The starting design was an antibody Fv directed against a helix-turn-helix transcriptional regulator from Staphylococcus. All structures and outcomes described here are computational predictions, untested by experiment.

Target sequence: MSEVIVKKEPVTLKVLRAKHNYTQAQAGAKVGVSGDVWHNWEKGKTFPNIPQLQRIEKEYDVTYNDIIFLTNNNG

Starting design: VH: QVQLQQPGAEVVKPGASVRLSCKASGYTFTYAAINWVKQRPGQGLEWIGNIWPSNGDTNHNEKFKSKATLTADTSSSTAYMQLSSLTSDDSAVYYCARSRFPLLGLDYWGQGTTLTVSS VL: DVQMTQSPASLSVSVGETVTITCRASENIEGYVAWYQQKQGKSPQLLVYAASRLAAGVPSRFSGSGSGTQYSLKINSLQSEDFGSYYCQHTSTDSGTFGSGTKLEIK

The predicted pose of the binder on its target:
């Protein structure tokens, strides 16, 4: 029997969080930040630093190519 | 697949202006910045500046602030760079390149436009 | 404005050798460094981001390292397709200064 190879489509942090049924607080806790910090990442007001990106990749099983980081997304 | 399409060549006269284009496809245009990079023949890469299409914010290398004007048209997913008061020093290849956020660098590049400023 | 001082300007080396290219920033840039390869007549391609992370599809013989003001790109067991020019860049939302480049030539 063959494994199906599925190419991951890039997703926003909001979509990534929603796939896990996490609140922003829960999503942030997984990577060692507050829900407010995670919220600001979703809105593109701030961005993860290098250690934080590494935690996101590890805890959510993604790479940088899998993530869309929005900029100033208030709409 | 992400692509940045640029015209291959432009020939212009000294003192004129030119507008170079960079048409993006394969991603949501407002999710990343478009950067412009100059390379004279046999020389290194120079960062000119970038534009964030989501809000129109621009940033310039100070050397190019009066030379280059950066704009974007979100309806056509196209970034533009206008170069003014052209001289022979402006003859170069000009690349556009995408950056998603500061840590990730310039992950996709156009093929470049060769600008020749010739009398 | 962050200045990026890249060295050496050129190297003449043989296939199979290991090379190291360095980049010094004029101030602490906290790992906001990318490295690019440009083959003759082609656009640059991203090799390394965030100082040490390989871009997708880049062979493991490439590695980046460094912190603070000192950063390096290392190529282990150089292959014939690795000849070309290499550039470091300080990356940020509002700046993108390149180093002067390193031309890697076959000996």
């Amino acid at each position: 029997m063959s494994e199906v190879i599925v190419k991951k489509e890039p997703v926003t942090l909001k979509v990534l969080r929603a796939k896990h049924n996490y609140t922003q607080a829960q999503a942030g806790a997984k990577v060692g930040v507050s829900g407010d910090v995670w919220h600001n990442w979703e809105k593109g007001k701030t961005f993860p630093n290098i250690p934080q990106l590494q935690r996101i990749e590890k805890e959510y099983d993604v790479t940088y190519n899998d993530i869309i980081f929005l900029t100033n997304n208030n709409g | 697949q992400v692509q940045l399409q640029q015209p291959g060549a432009e020939v212009v006269k000294p003192g004129a202006s030119v507008r170079l284009s960079c048409k993006a496809s394969g991603y949501t245009f407002t999710y990343a910045a478009i950067n412009w990079v100059k390379q004279r023949p046999g020389q290194g890469l120079e960062w000119i500046g970038n534009i964030w299409p989501s809000n129109g914010d621009t940033n310039h290398n100070e050397k190019f602030k009066s030379k280059a004007t950066l704009t974007a048209d979100t309806s056509s997913s196209t970034a533009y760079m206008q170069l003014s008061s052209l001289t022979s020093d402006d003859s170069a290849v000009y690349y556009c390149a995408r950056s998603r956020f500061p840590l990730l660098g310039l992950d996709y590049w156009g093929q470049g436009t060769t600008l020749t400023v010739s009398s | 404005d962050v200045q990026m001082t890249q060295s050496p300007a050129s190297l003449s080396v043989s296939v199979g050798e290991t090379v190291t290219i360095t980049c010094r920033a004029s101030e602490n840039i906290e790992g906001y460094v990318a490295w690019y390869q440009q083959k003759q007549g082609k656009s640059p391609q991203l090799l390394v981001y965030a100082a040490s992370r390989l871009a997708a599809g880049v062979p493991s013989r490439f590695s980046g390292s460094g912190s603070g003001t000192q950063y390096s790109l290392k190529i282990n067991s150089l292959q014939s397709e690795d000849f070309g020019s290499y550039y470091c860049q300080h990356t940020s939302t509002d700046s993108g200064t390149f180093g002067s480049g390193t031309k890697l030539e076959i000996k």

Residues are numbered sequentially along each chain, not by an antibody scheme. Heavy-chain CDR-H3 lay across the target's Phe47, Asn49, Ile50, Tyr64 and Phe69, and its Arg100 hydrogen-bonded to target Asn65 and the backbone of Tyr64 and Ile67. Heavy-chain Tyr31, Trp52 and Ser54 met the target loop spanning Ile68 to Thr71. Light-chain Tyr49 and Ala50 touched target Tyr64 and Ile50, respectively, while light-chain Arg53 formed a salt bridge with target Glu57. Each variant was made from, and compared with, the best design so far, termed the parent sequence.

## Heavy-chain S54R

The heavy-chain replacement S54R was computed to be neutral and was not kept. Serine had hydrogen-bonded to target Thr71, whereas arginine rested against Leu70, and heavy-chain Arg100 lost a bond to the target's Tyr64 backbone. The new packing may have offset these polar losses.

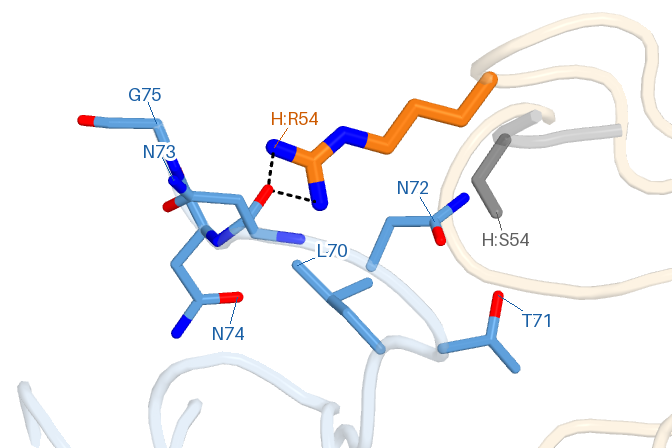
Heavy-chain S54R near target Leu70 and Thr71, with the old side chain gray, the new one orange and target residues blue. Here and below, any dashes link polar atoms that lie close in one sampled model; the description keeps to bonds found in a majority of the models.

## Heavy-chain F101L

Heavy-chain F101L made no appreciable computed difference, so the parent sequence stood. Leucine reached target Phe47 and Phe69 as phenylalanine had, suggesting that an aromatic ring was dispensable here. Light-chain Thr93 gained contact with target Phe47, while heavy-chain Arg100 ceased to pack against target Tyr64.

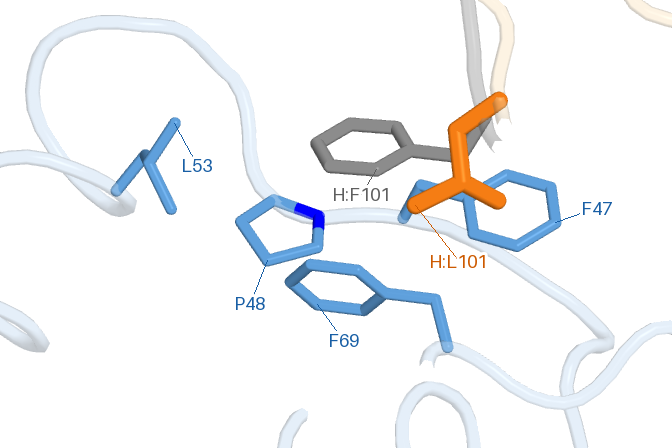
Heavy-chain F101L with target Phe47, Pro48, Leu53 and Phe69.

## Heavy-chain L104W

The CDR-H3 replacement L104W was computed to be favorable and entered the parent sequence. Leucine had packed against target Tyr64, which tryptophan only grazed. However, the pose shifted and heavy-chain Pro102 reached target Phe69, so the bulkier residue may have helped indirectly by reseating the loop.

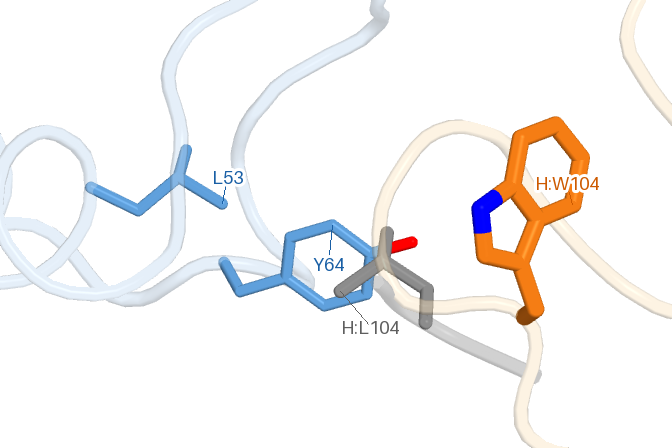
Heavy-chain L104W beside target Leu53 and Tyr64.

## Heavy-chain T30Q

In CDR-H1, T30Q was computed to be unfavorable and was discarded. Threonine had made only glancing contact with target Thr71. The variant could not be placed reliably on the target, leaving the cause unexplained.

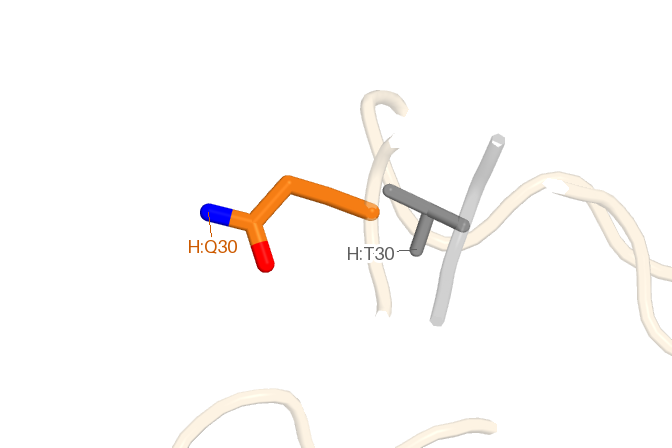
Heavy-chain T30Q, with no target residue near enough to be drawn.

## Heavy-chain F101P

Heavy-chain F101P was computed to be strongly favorable and was carried forward. Proline preserved the contact with target Phe47 and the backbone hydrogen bond to Tyr64, while exchanging Thr71 for the more hydrophobic Phe69 and Leu70. Heavy-chain Trp52 also reached target Leu70. Because proline restricts the backbone, it plausibly held CDR-H3 in a shape suited to this nonpolar surface.

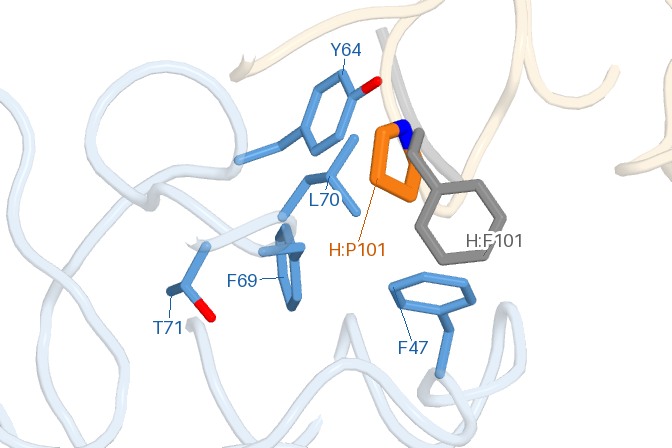
Heavy-chain F101P among target Phe47, Tyr64, Phe69, Leu70 and Thr71.

## Heavy-chain P101N and W104L

Together, heavy-chain P101N and W104L were computed to be strongly unfavorable and were rejected. Asparagine touched target Phe47, Tyr64 and Phe69 but lacked proline's Leu70 contact and backbone bond to Tyr64. Leucine met target Tyr64, whereas tryptophan had by then lain against Phe47. The pose shifted, and heavy-chain Arg100 also lost its backbone bond to target Tyr64. Both earlier gains had been removed at once, so the cost could not be apportioned.

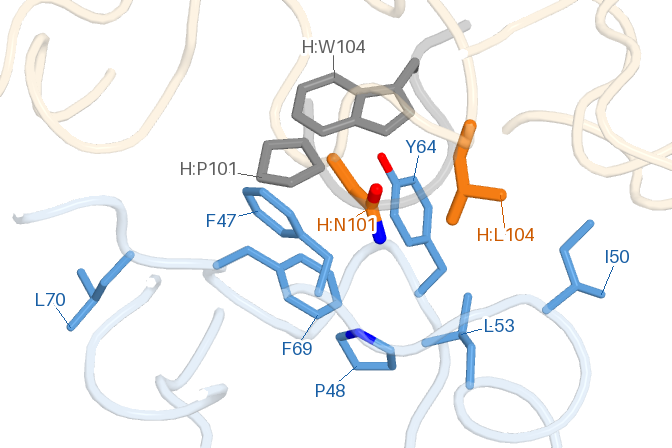
Heavy-chain P101N and W104L with target residues including Phe47, Tyr64, Phe69 and Leu70.

## Light-chain V33L

Light-chain V33L was computed to be neutral and was set aside. Neither residue at this CDR-L1 position touched the target consistently. Elsewhere, heavy-chain Trp52 gained contact with target Phe47 and light-chain Ala50 parted from target Ile50, without net effect.

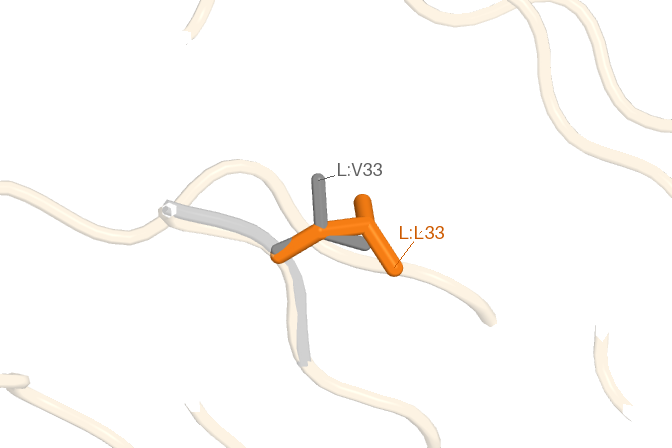
Light-chain V33L, with no target residue within drawing range.

## Heavy-chain T30S and Y31M

Pairing heavy-chain T30S with Y31M left the computed outcome essentially unchanged, and neither was retained. Serine gave up threonine's marginal contacts with target Leu70 and Asn72, while methionine took over tyrosine's packing against Ile68. A nonpolar surface thus seemed sufficient for that contact.

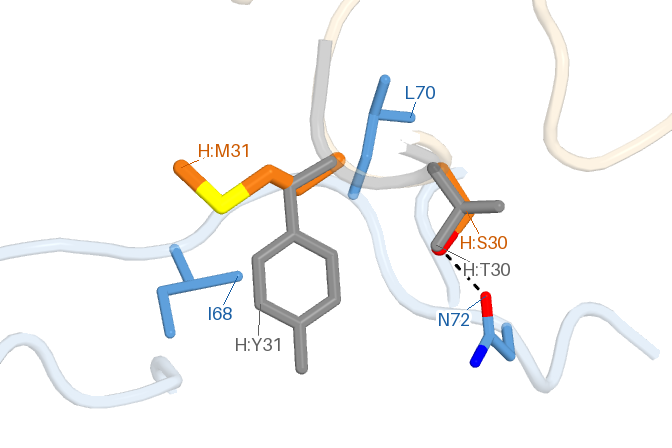
Heavy-chain T30S and Y31M near target Ile68, Leu70 and Asn72.

## Heavy-chain L103P

A strongly unfavorable effect was computed for heavy-chain L103P, and leucine stayed. It had packed against Ile50, Leu53 and Tyr64 on the target's helices, whereas proline made no stable contact. Heavy-chain Trp104 picked up target Ile50 and Leu53, and heavy-chain Pro102 gained a backbone bond to target Tyr64, but these did not compensate. Proline probably lacked the reach to cover this hydrophobic patch.

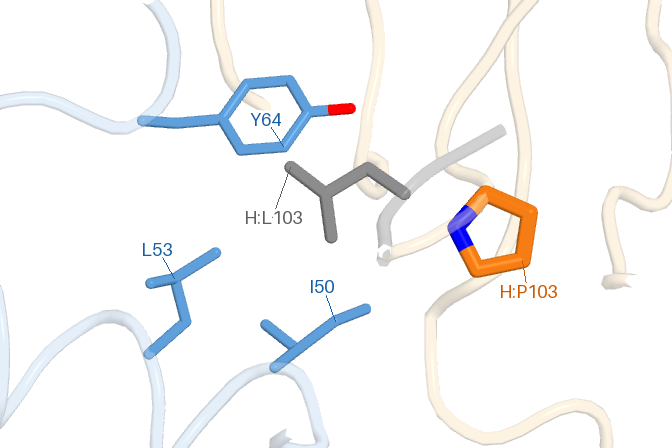
Heavy-chain L103P with target Ile50, Leu53 and Tyr64.

## Light-chain D94V

The CDR-L3 replacement D94V was computed to be neither favorable nor unfavorable and was not adopted. Neither aspartate nor valine engaged the target steadily, which may explain why removing the charge mattered little. Light-chain Ala50 again lost target Ile50 without evident penalty.

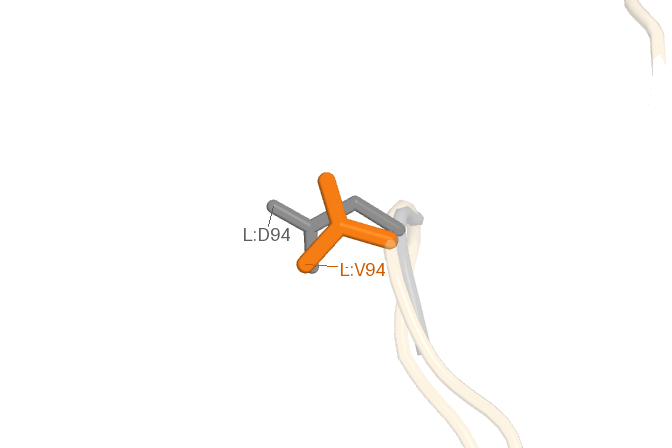
Light-chain D94V, with no target residue close enough to appear.

## Heavy-chain P101M

Heavy-chain P101M was computed to be strongly unfavorable and was dropped. Proline had contacted target Phe47, Phe69 and Leu70 and bonded through its backbone to Tyr64, but the methionine variant gave no dependable pose for comparison. The result was consistent with a need for backbone restraint, which a flexible hydrophobic residue would not supply.

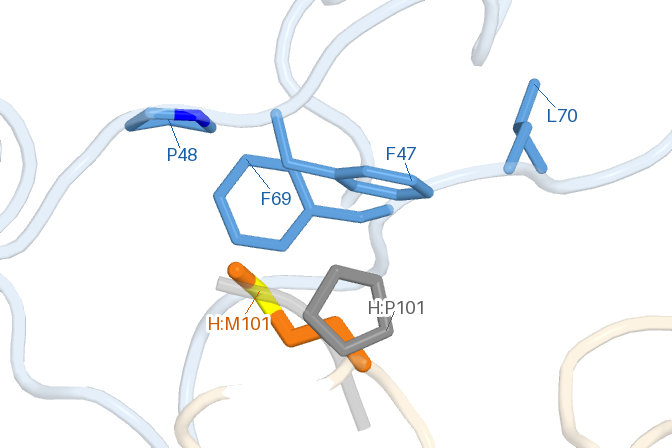
Heavy-chain P101M with target Phe47, Pro48, Phe69 and Leu70.

## Heavy-chain A32P

The computed effect of A32P in CDR-H1 was neutral, so alanine remained. It had only brushed target Leu70, and proline made no lasting contact. Heavy-chain Trp52 and Pro101 lost target Leu70, and heavy-chain Arg100 lost its bond to target Ile67. New contacts from heavy-chain Trp52 and Ser54 to target Thr71 perhaps restored the balance.

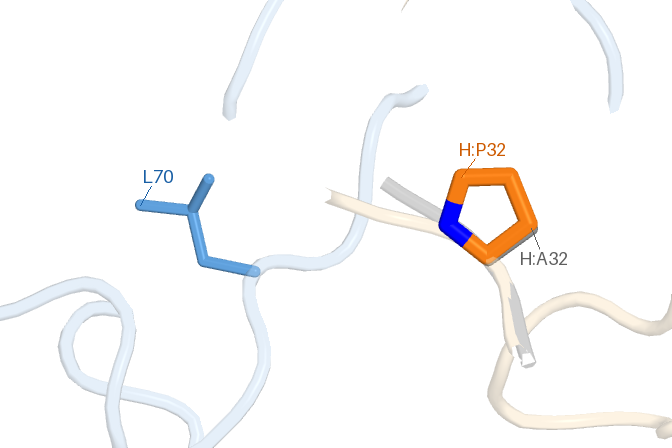
Heavy-chain A32P beside target Leu70.

## Heavy-chain W52T and D57K

The CDR-H2 replacements W52T and D57K were jointly computed to be favorable, and both joined the parent sequence. Threonine touched target Leu70 as tryptophan had, neither residue at position 57 made steady contact, and light-chain Ala50 lost target Ile50. These contacts did not explain the gain, and neither replacement was tested alone.

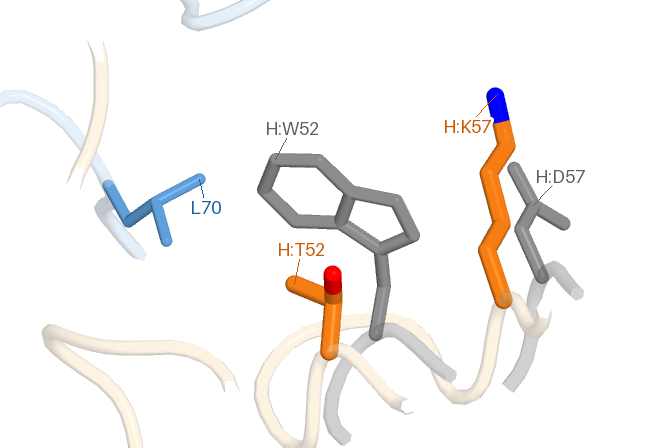
Heavy-chain W52T and D57K with target Leu70.

## Light-chain Y32F

Light-chain Y32F, in CDR-L1, was computed to be neutral and was not kept. Lacking the hydroxyl, phenylalanine lost the hydrogen bond to the target's Ile50 backbone but still packed against that residue, suggesting that the bond was expendable. Light-chain Ala50 regained target Ile50, while heavy-chain Arg100 lost a bond to the target's Tyr64 backbone.

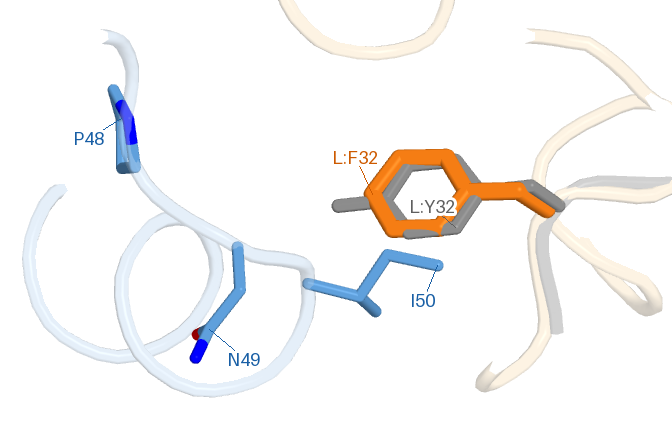
Light-chain Y32F next to target Pro48, Asn49 and Ile50.

## Heavy-chain P101F

The heavy-chain reversion P101F was computed to be strongly unfavorable, and proline was retained. Phenylalanine kept target Phe47 and Phe69 but traded Leu70 for Pro48. Despite some new contacts elsewhere, heavy-chain Thr52 lost target Leu70, heavy-chain Pro102 lost target Pro48, and heavy-chain Arg100 lost its backbone bond to target Tyr64. This supported the inference that proline organized the surrounding interface.

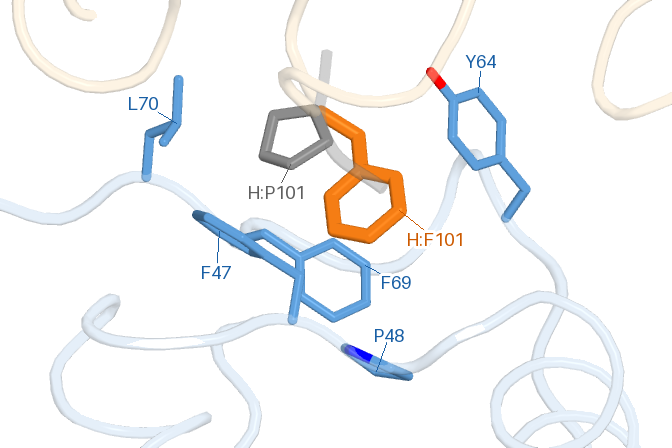
Heavy-chain P101F among target Phe47, Pro48, Tyr64, Phe69 and Leu70.

## Heavy-chain L103P and light-chain Y49F

Combining heavy-chain L103P with light-chain Y49F was computed to be strongly unfavorable, and the variant was discarded. Proline again forfeited leucine's contacts with target Ile50, Leu53 and Tyr64, while the framework phenylalanine preserved tyrosine's packing against target Tyr64. L103P was the likelier cause, given its earlier effect alone.

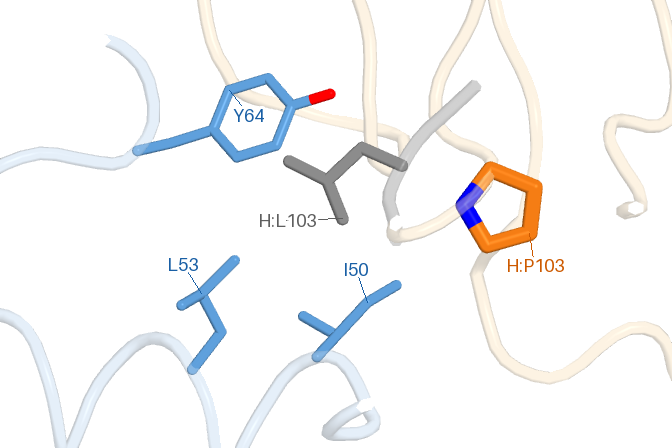
Heavy-chain L103P near target Ile50, Leu53 and Tyr64.

## The resulting design and the target's preferences

The best design carried heavy-chain W52T, D57K, F101P and L104W and was computed to be strongly favorable relative to the start, with a confidently predicted interface.

Final design: VH: QVQLQQPGAEVVKPGASVRLSCKASGYTFTYAAINWVKQRPGQGLEWIGNITPSNGKTNHNEKFKSKATLTADTSSSTAYMQLSSLTSDDSAVYYCARSRPPLWGLDYWGQGTTLTVSS VL: DVQMTQSPASLSVSVGETVTITCRASENIEGYVAWYQQKQGKSPQLLVYAASRLAAGVPSRFSGSGSGTQYSLKINSLQSEDFGSYYCQHTSTDSGTFGSGTKLEIK

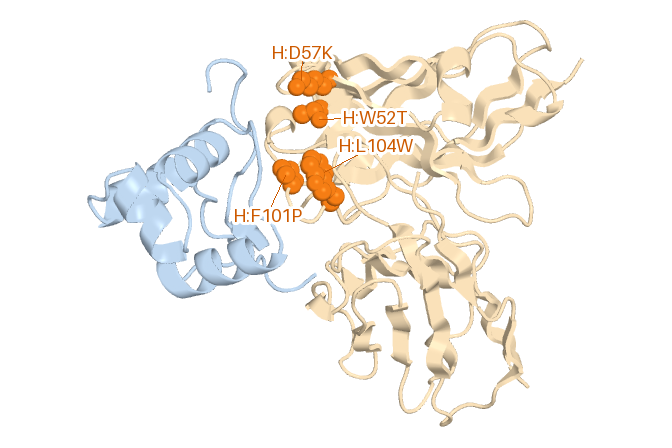
The final complex, with the target pale blue, the binder pale orange and side chains that differ from the start as orange spheres.

The predictions favored a restrained, hydrophobic CDR-H3 covering the target's nonpolar loop and helix residues. In the heavy chain, the clearest preferences were proline at 101, against target Phe47, Phe69 and Leu70, and a side chain with leucine's reach at 103, against target Ile50, Leu53 and Tyr64. Tryptophan was preferred to leucine at 104, ending against target Phe47, and heavy-chain Thr52 and Lys57 were favored as a pair. Broad packing by heavy-chain Pro102, hydrogen bonds from heavy-chain Arg100 and the salt bridge from light-chain Arg53 also supported the modelled interface, although these positions were never varied.

The periphery was more tolerant, accepting methionine at heavy-chain 31, phenylalanine at light-chain 32 and the replacements at light-chain 33 and 94 without gain. The predictions argued against glutamine at heavy-chain 30 and, most strongly, against introducing proline at heavy-chain 103 or removing it from 101, even for a larger hydrophobic side chain.